# Substitutions in a minibinder against bleomycin resistance protein

The target was bleomycin resistance protein: MRFKAGLVVPVLRVFDLVKAHEFYVGYLGFTVDWEHRFDGEGPVYQQVSRGSLVLHLSEHHGDGTPGTLVYVYAKGVRDLHAELAGKDYPYLNPGIGPSAGAESGGACLELRDPFGNTLRIDERED

The starting design was a 94-residue minibinder: MSFEEAKELFVRLIREKFPKDKVEIVREEEDRVALRLKKRGFTFYFLLRPEGAQVAVFSPRGRFLAMEEVEGVEPDDIREAVEQAAEMVYEYAS

Modelled complex:
């Protein structure tokens, strides 16, 4: 059987769940799907998602390194930008740039979380 | 089958896969159930999302081991998800 990948889930290192949730849930509109912590204590590992964009956020030592870039193909980037512009998140005021695709008229949005992880959301045609 | 029926089947099949362990339901909601193997310490989440069902497996120390997309909520789908989750437990212990 030839190799075929399924869902790819970036695992991002976080250091403060309150700050992580302010960014991913409050600002970017992700939902916390589940979270796990041994016996209610210790580092958290959780899944957050918005539609098909699924990320894992980990407090575990050794998971991820600050400065990670996640490149995302998307649609509706201008709508997302407008949504974010309407929120009171004090640490970002992202601009919108041209898509990385040379032939597309799409938009690109770059979002840096409090821990140095970056989502680069690039609008592409089919 | 309904997702409630799928949760019940998932719980039953996990109990069948680990007959010498005590399977504790540690969380149950409309869209999810979480099970813990009390002796071995593994945790399974069976979750319904808008895009489909999902199983996640955690080690005794809380480390994420695996996640499986569950293609549907029919009996064969649930059986396959349980087989995959159980294999993770056995491979981890070997």
């Amino acid at each position: 059987m030839r190799f075929k990948a399924g869902l790819v889930v970036p695992v991002l290192r976080v250091f403060d769940l309150v700050k992580a949730h302010e960014f991913y849930v409050g600002y970017l509109g992700f939902t916390v799907d589940w979270e796990h912590r041994f016996d209610g204590e210790g580092p958290v590992y959780q899944q957050v998602s918005r539609g098909s964009l699924v990320l894992h956020l980990s407090e575990h030592h050794g998971d991820g390194t600050p400065g990670t870039l996640v490149y995302v193909y998307a649609k509706g980037v201008r709508d997302l930008h407008a949504e974010l512009a309407g929120k009171d998140y004090p640490y970002l005021n992202p601009g919108i740039g041209p898509s990385a695709g040379a032939e597309s008229g799409g938009a690109c949005l770059e979002l840096r979380d409090p821990f140095g992880n970056t989502l680069r959301i690039d609008e592409r045609e089919d | 089958m309904s997702f409630e029926e799928a949760k019940e089947l998932f719980v039953r099949l996990i109990r069948e896969k680990f007959p010498k362990d005590k399977v504790e339901i540690v969380r149950e909601e409309e869209d999810r159930v979480a099970l813990r193997l009390k002796k071995r310490g593994f945790t399974f989440y069976f979750l319904l999302r808008p895009e489909g069902a999902q199983v996640a497996v955690f080690s005794p120390r809380g480390r994420f081991l695996a996640m499986e997309e569950v293609e549907g909520v029919e009996p064969d789908d649930i059986r396959e998800a349980v087989e995959q989750a159980a294999e993770m437990v056995y491979e981890y212990a070997s």

All structures and all changes in binding described here were predicted by computation, and none was confirmed by measurement.

Step 1. As a variant of the starting design, R61->Q was predicted to be about an equally effective binder. The substitution took the positive charge off a binder loop while keeping a long polar side chain. Neither version could be placed reliably on the target, and the starting design remained the running best.

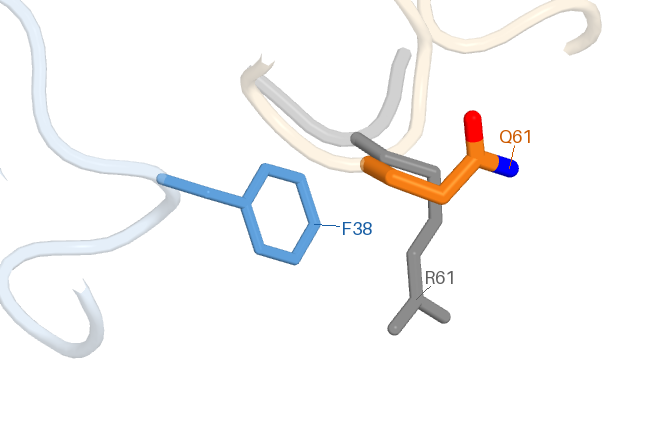
R61->Q is shown with target F38, with the old side chain in gray, the new one in orange and the target in blue. These views use one predicted model apiece and draw its polar contacts as dashes; the text follows the consensus of the predictions, so the two can differ.

Step 2. The F58->L variant was a worse predicted binder than the running best. Leucine kept this position on the binder's fourth strand hydrophobic but gave up the flat aromatic ring. The ring may have mattered, although there was no dependable binding geometry to show how.

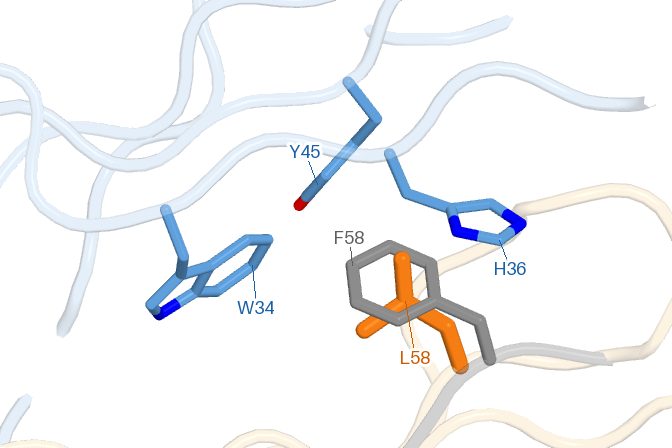
F58->L is shown with target W34, H36 and Y45.

Step 3. The binder was altered by A56->G, and its modelled grip on the target loosened. Glycine removed a methyl group from the fourth strand and gave the backbone more freedom, which strands generally tolerate poorly. Either could have contributed, but the interface was still undefined.

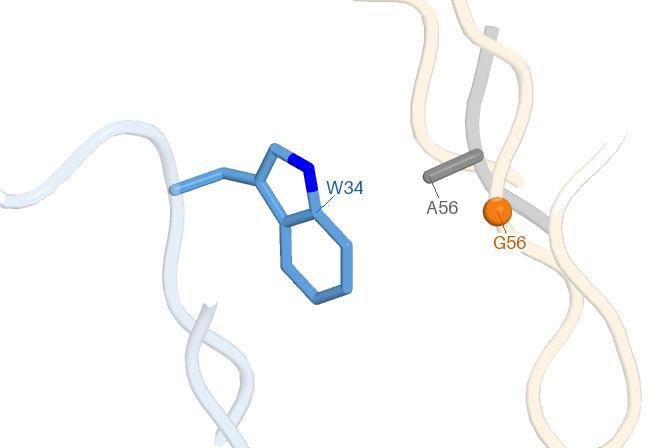
A56->G is shown with target W34.

Step 4. It seemed that F64->Y left predicted affinity lower. The only addition was a hydroxyl on the ring of a binder loop residue. Burying such a group without a partner is costly, though with neither complex well defined, that explanation was only a guess.

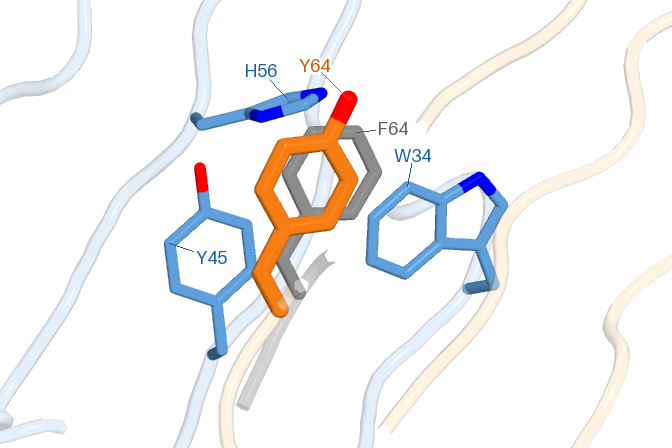
F64->Y is shown with target W34, Y45 and H56.

Step 5. As I read the prediction, L47->K was a loss for binding. A hydrophobic side chain on the binder's third strand became a flexible, positively charged one. I had no trustworthy contacts to compare, but suspected that leucine's nonpolar shape was useful there.

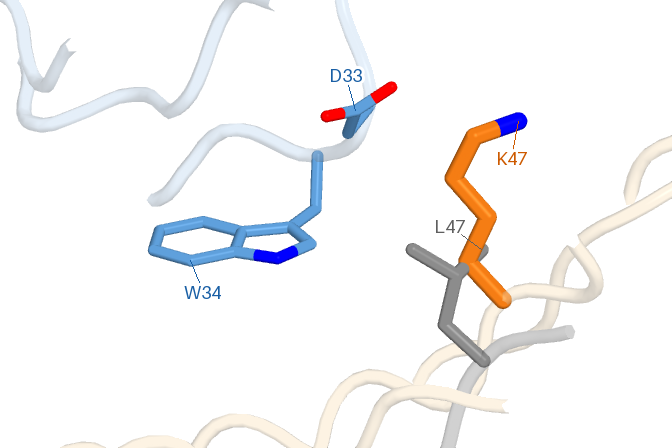
L47->K is shown with target D33 and W34.

Step 6. As a variant of the running best, G62->L was computed to be a weaker binder. Glycine lets a loop adopt backbone angles that other residues resist, so leucine may have strained this binder loop or simply crowded it. The models were too uncertain to distinguish the two.

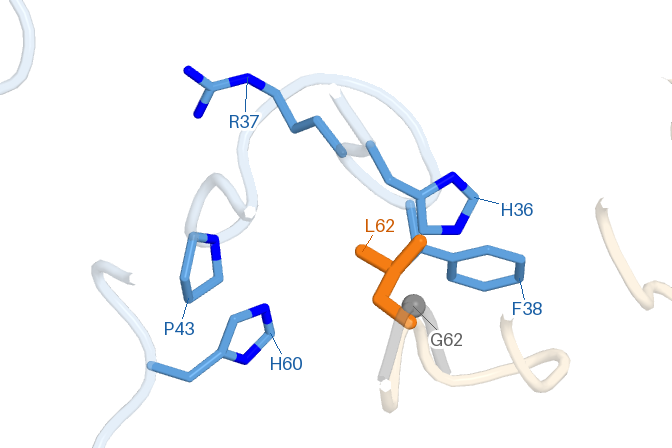
G62->L is shown with target H36, R37, F38, P43 and H60.

Step 7. The A56->F variant was predicted to bind worse than the running best, again without a settled position on the target. Since both removing the binder's methyl group and enlarging it to an aromatic side chain had fared badly, alanine seemed close to the preferred size.

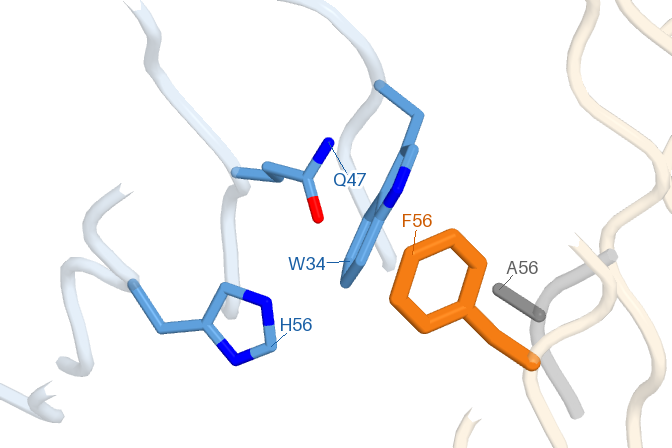
A56->F is shown with target W34, Q47 and H56.

Step 8. The binder was changed by T43->I, and its predicted hold slackened. Both residues are beta-branched and suit a strand such as the binder's third, so the loss of polarity seemed a likelier cause than backbone preference. No reliable contacts were available to check this.

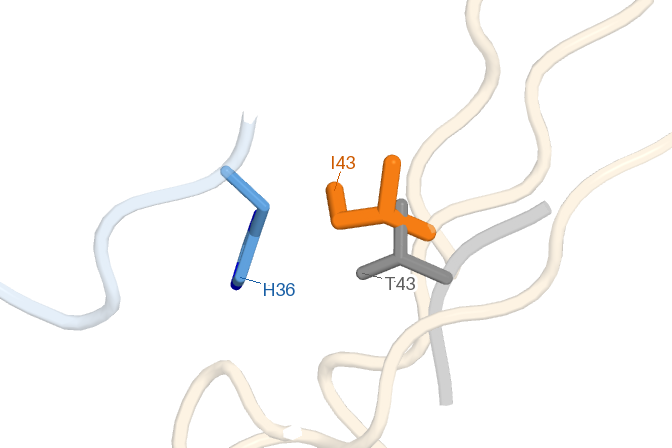
T43->I is shown with target H36.

Step 9. R61->I appeared to leave computed affinity lower. This binder loop had accepted glutamine, so losing the charge was probably not the whole problem. The interface remained unresolved, but a branched hydrophobic residue may have suited the loop less well than a flexible polar one.

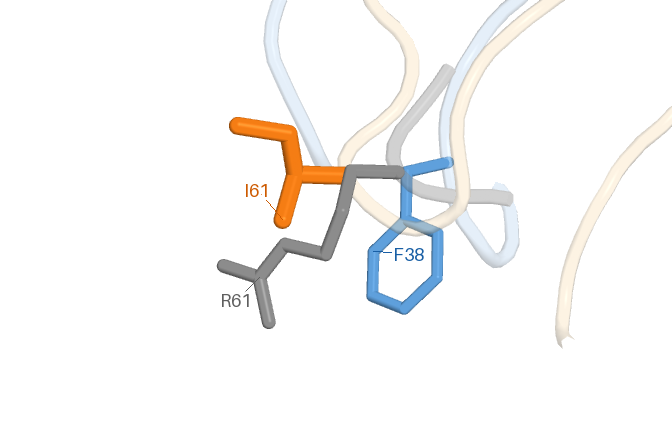
R61->I is shown with target F38.

Step 10. To my eye, Y45->H was a loss for predicted binding. Histidine put a smaller, more polar ring on the binder's third strand. It may have offered less surface for packing, though neither version docked convincingly enough to tell.

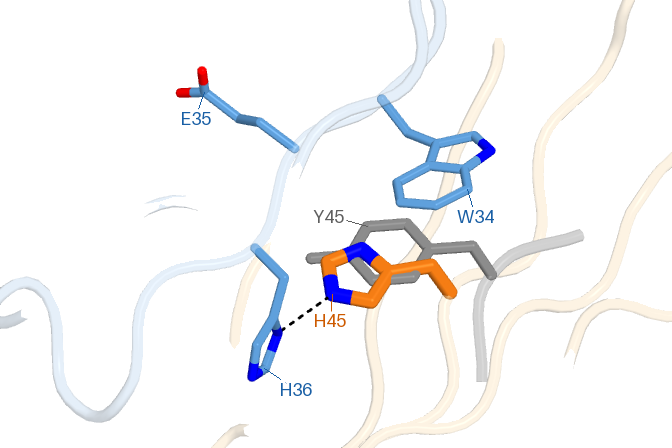
Y45->H is shown with target W34, E35 and H36.

Step 11. As a variant of the running best, A56->R was a weaker binder in the modelling, with no credible placement on the target. A long charged side chain thus joined glycine and phenylalanine in falling short of alanine, which strengthened the case for a small nonpolar residue at this binder position.

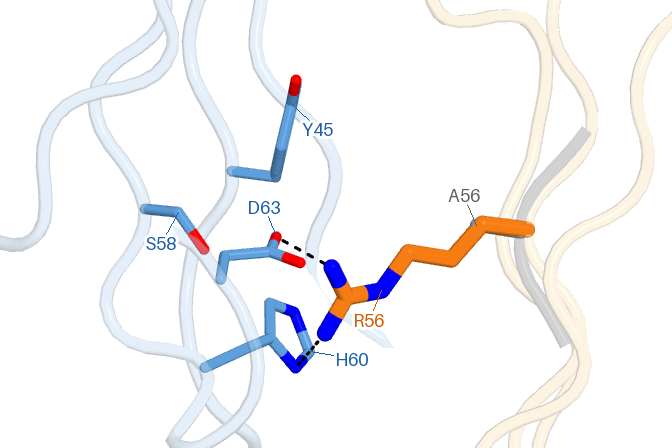
A56->R is shown with target Y45, S58, H60 and D63, with the old binder laid onto the new pose.

Step 12. The R49->K variant was predicted to be about as good a binder as the running best. Lysine preserved the positive charge and much of the reach at this site on the binder's third strand. The binding geometry stayed uncertain, and the starting design was retained.

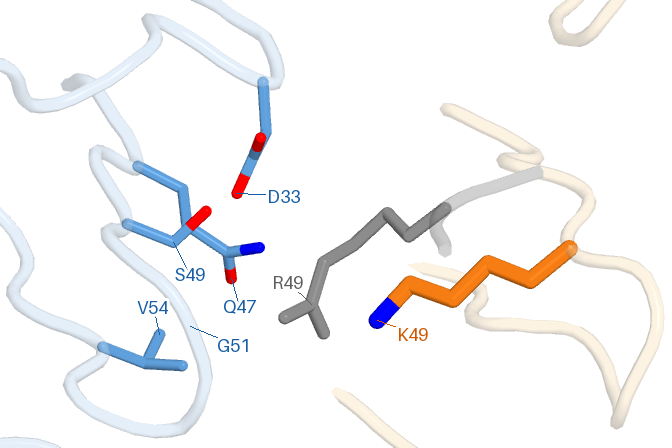
R49->K is shown with target D33, Q47, S49, G51 and V54.

Step 13. The binder was altered by M67->L, and its predicted grip tightened. For the first time the complex had a well-defined arrangement, in which L67, on the binder's fifth strand, only grazed target L7, V9, W34, Q47 and H56. Such light contacts hardly explained the gain, but the shorter, less flexible leucine may have let the sheet settle against the target. This variant became the running best.

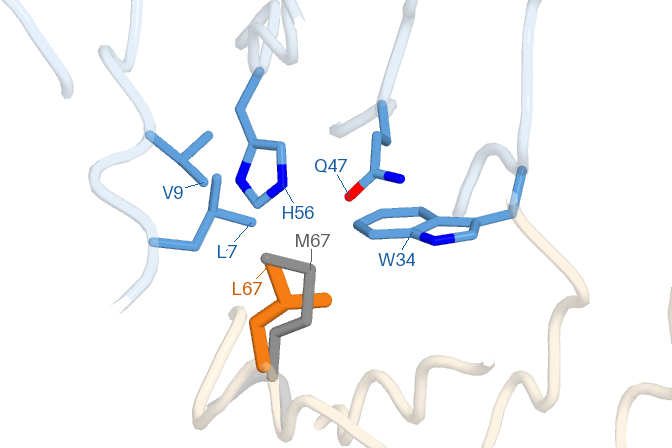
M67->L is shown with target L7, V9, W34, Q47 and H56.

Step 14. It seemed that E69->A left predicted affinity higher. E69, also on the binder's fifth strand, had rested against target L7, whereas alanine scarcely reached it. Less contact was better here, perhaps because a carboxylate no longer had to shed water beside a hydrophobic side chain. A69 was carried forward with L67.

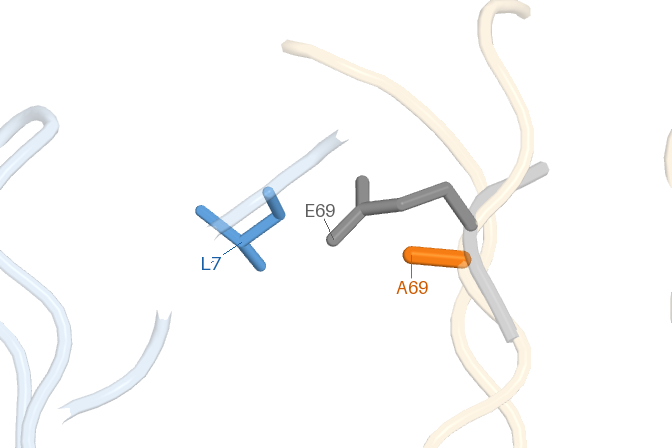
E69->A is shown with target L7.

Step 15. The way I saw it, T43->E was a large gain for predicted binding. Glutamate lay against target H36, as threonine had, and the contact changes came elsewhere. Binder R27 now packed against target V32 and hydrogen-bonded to its backbone. Binder R32 moved onto target T31, giving up its hydrogen bonds to the backbone of V32 and D33 and its packing on D33. I suspected that the negative charge suited the neighbourhood of target H36 and R37 and shifted how the binder sat, although no salt bridge from E43 was seen. E43 joined the running best.

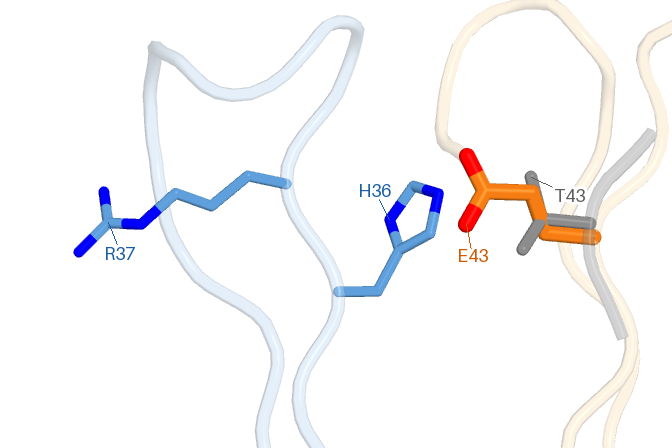
T43->E is shown with target H36 and R37.

Step 16. As a variant of the running best, Q54->R was predicted to be a far weaker binder. Q54, on the binder's fourth strand, had hydrogen-bonded to target Q47, and with arginine the complex no longer had a reliable arrangement at all. The longer, charged side chain probably could not fit where the two amides had paired. Q54 stayed.

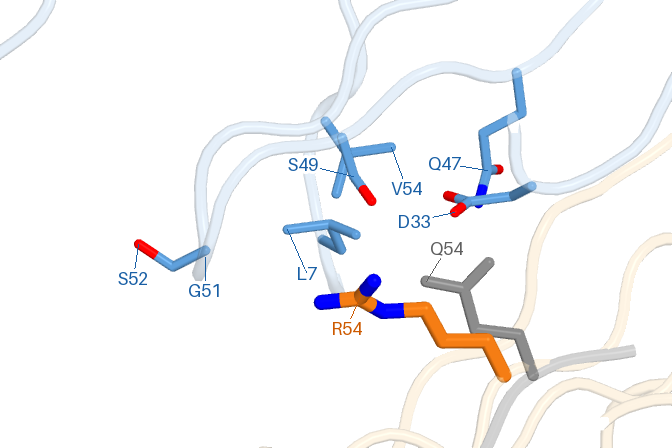
Q54->R is shown with target L7, D33, Q47, S49, G51, S52 and V54.

Step 17. The R49->Y variant was computed to be about as good a binder as the running best. Binder R49 had hydrogen-bonded to target S49 and the backbone of G51. Tyrosine instead leaned on target V54, while binder E51 gained contact with target S52. The new packing apparently offset the lost hydrogen bonds, and the substitution was not carried forward.

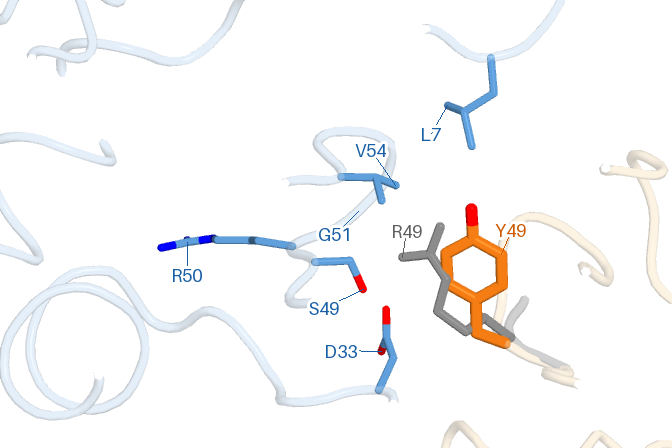
R49->Y is shown with target L7, D33, S49, R50, G51 and V54.

Step 18. The binder was changed by E43->Q, and its modelled grip loosened greatly. Glutamine still lay against target H36, but the rearrangement of step 15 was reversed. Binder R27 let go of target V32, and binder R32 left T31 to pack on D33 and bond again to the backbone of V32 and D33. Because glutamine has nearly the shape of glutamate, this pointed to the charge as the important feature. E43 was kept.

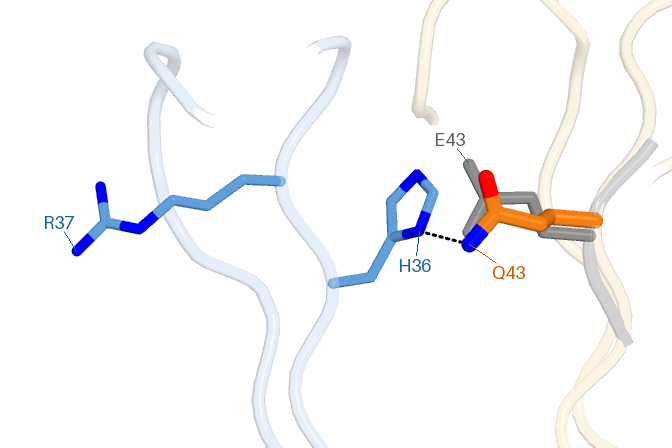
E43->Q is shown with target H36 and R37.

The best design overall was that of step 15, carrying T43->E/M67->L/E69->A, and it was predicted to bind far better than the start: MSFEEAKELFVRLIREKFPKDKVEIVREEEDRVALRLKKRGFEFYFLLRPEGAQVAVFSPRGRFLALEAVEGVEPDDIREAVEQAAEMVYEYAS

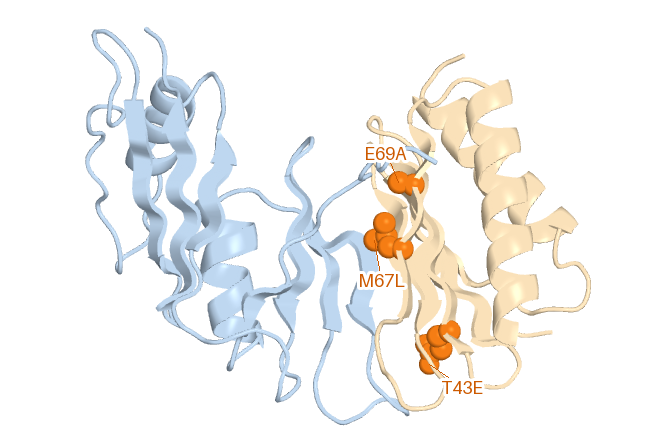
The whole final complex is shown with the target in pale blue, the binder in pale orange and the side chains that differ from the start as orange spheres.

The predictions favored a binder sheet laid against the target's strands, with a largely aromatic centre. Binder Y45 packed against target W34, E35 and H36 and hydrogen-bonded to the E35 backbone. Binder F58 covered target W34, H36 and Y45, and binder F64 met target Y45 and H56. The small binder A56 sat against target W34, with binder L47 against target D33. In hindsight these contacts offered plausible reasons for the early losses at those positions, although the substitutions were tried before the interface was defined.

Around that centre, the models favored polar side chains, above all a negative charge at binder position 43 beside target H36 and a glutamine at 54 paired with target Q47. Binder R27 bonded to the backbone of target V32, and binder R32 formed a salt bridge with target D33 and a hydrogen bond with S49, though neither arginine was varied. Binder position 49 was more forgiving, accepting lysine or tyrosine without clear benefit. On the fifth strand, leucine at 67 and alanine at 69 were preferred despite touching the target only lightly.

The predictions argued against shrinking the binder's interface rings or making them more polar, replacing A56 with glycine or a bulky residue, and putting lysine at 47 or branched hydrophobic residues at loop positions 61 and 62. They argued most strongly against arginine at 54 and against neutralizing E43.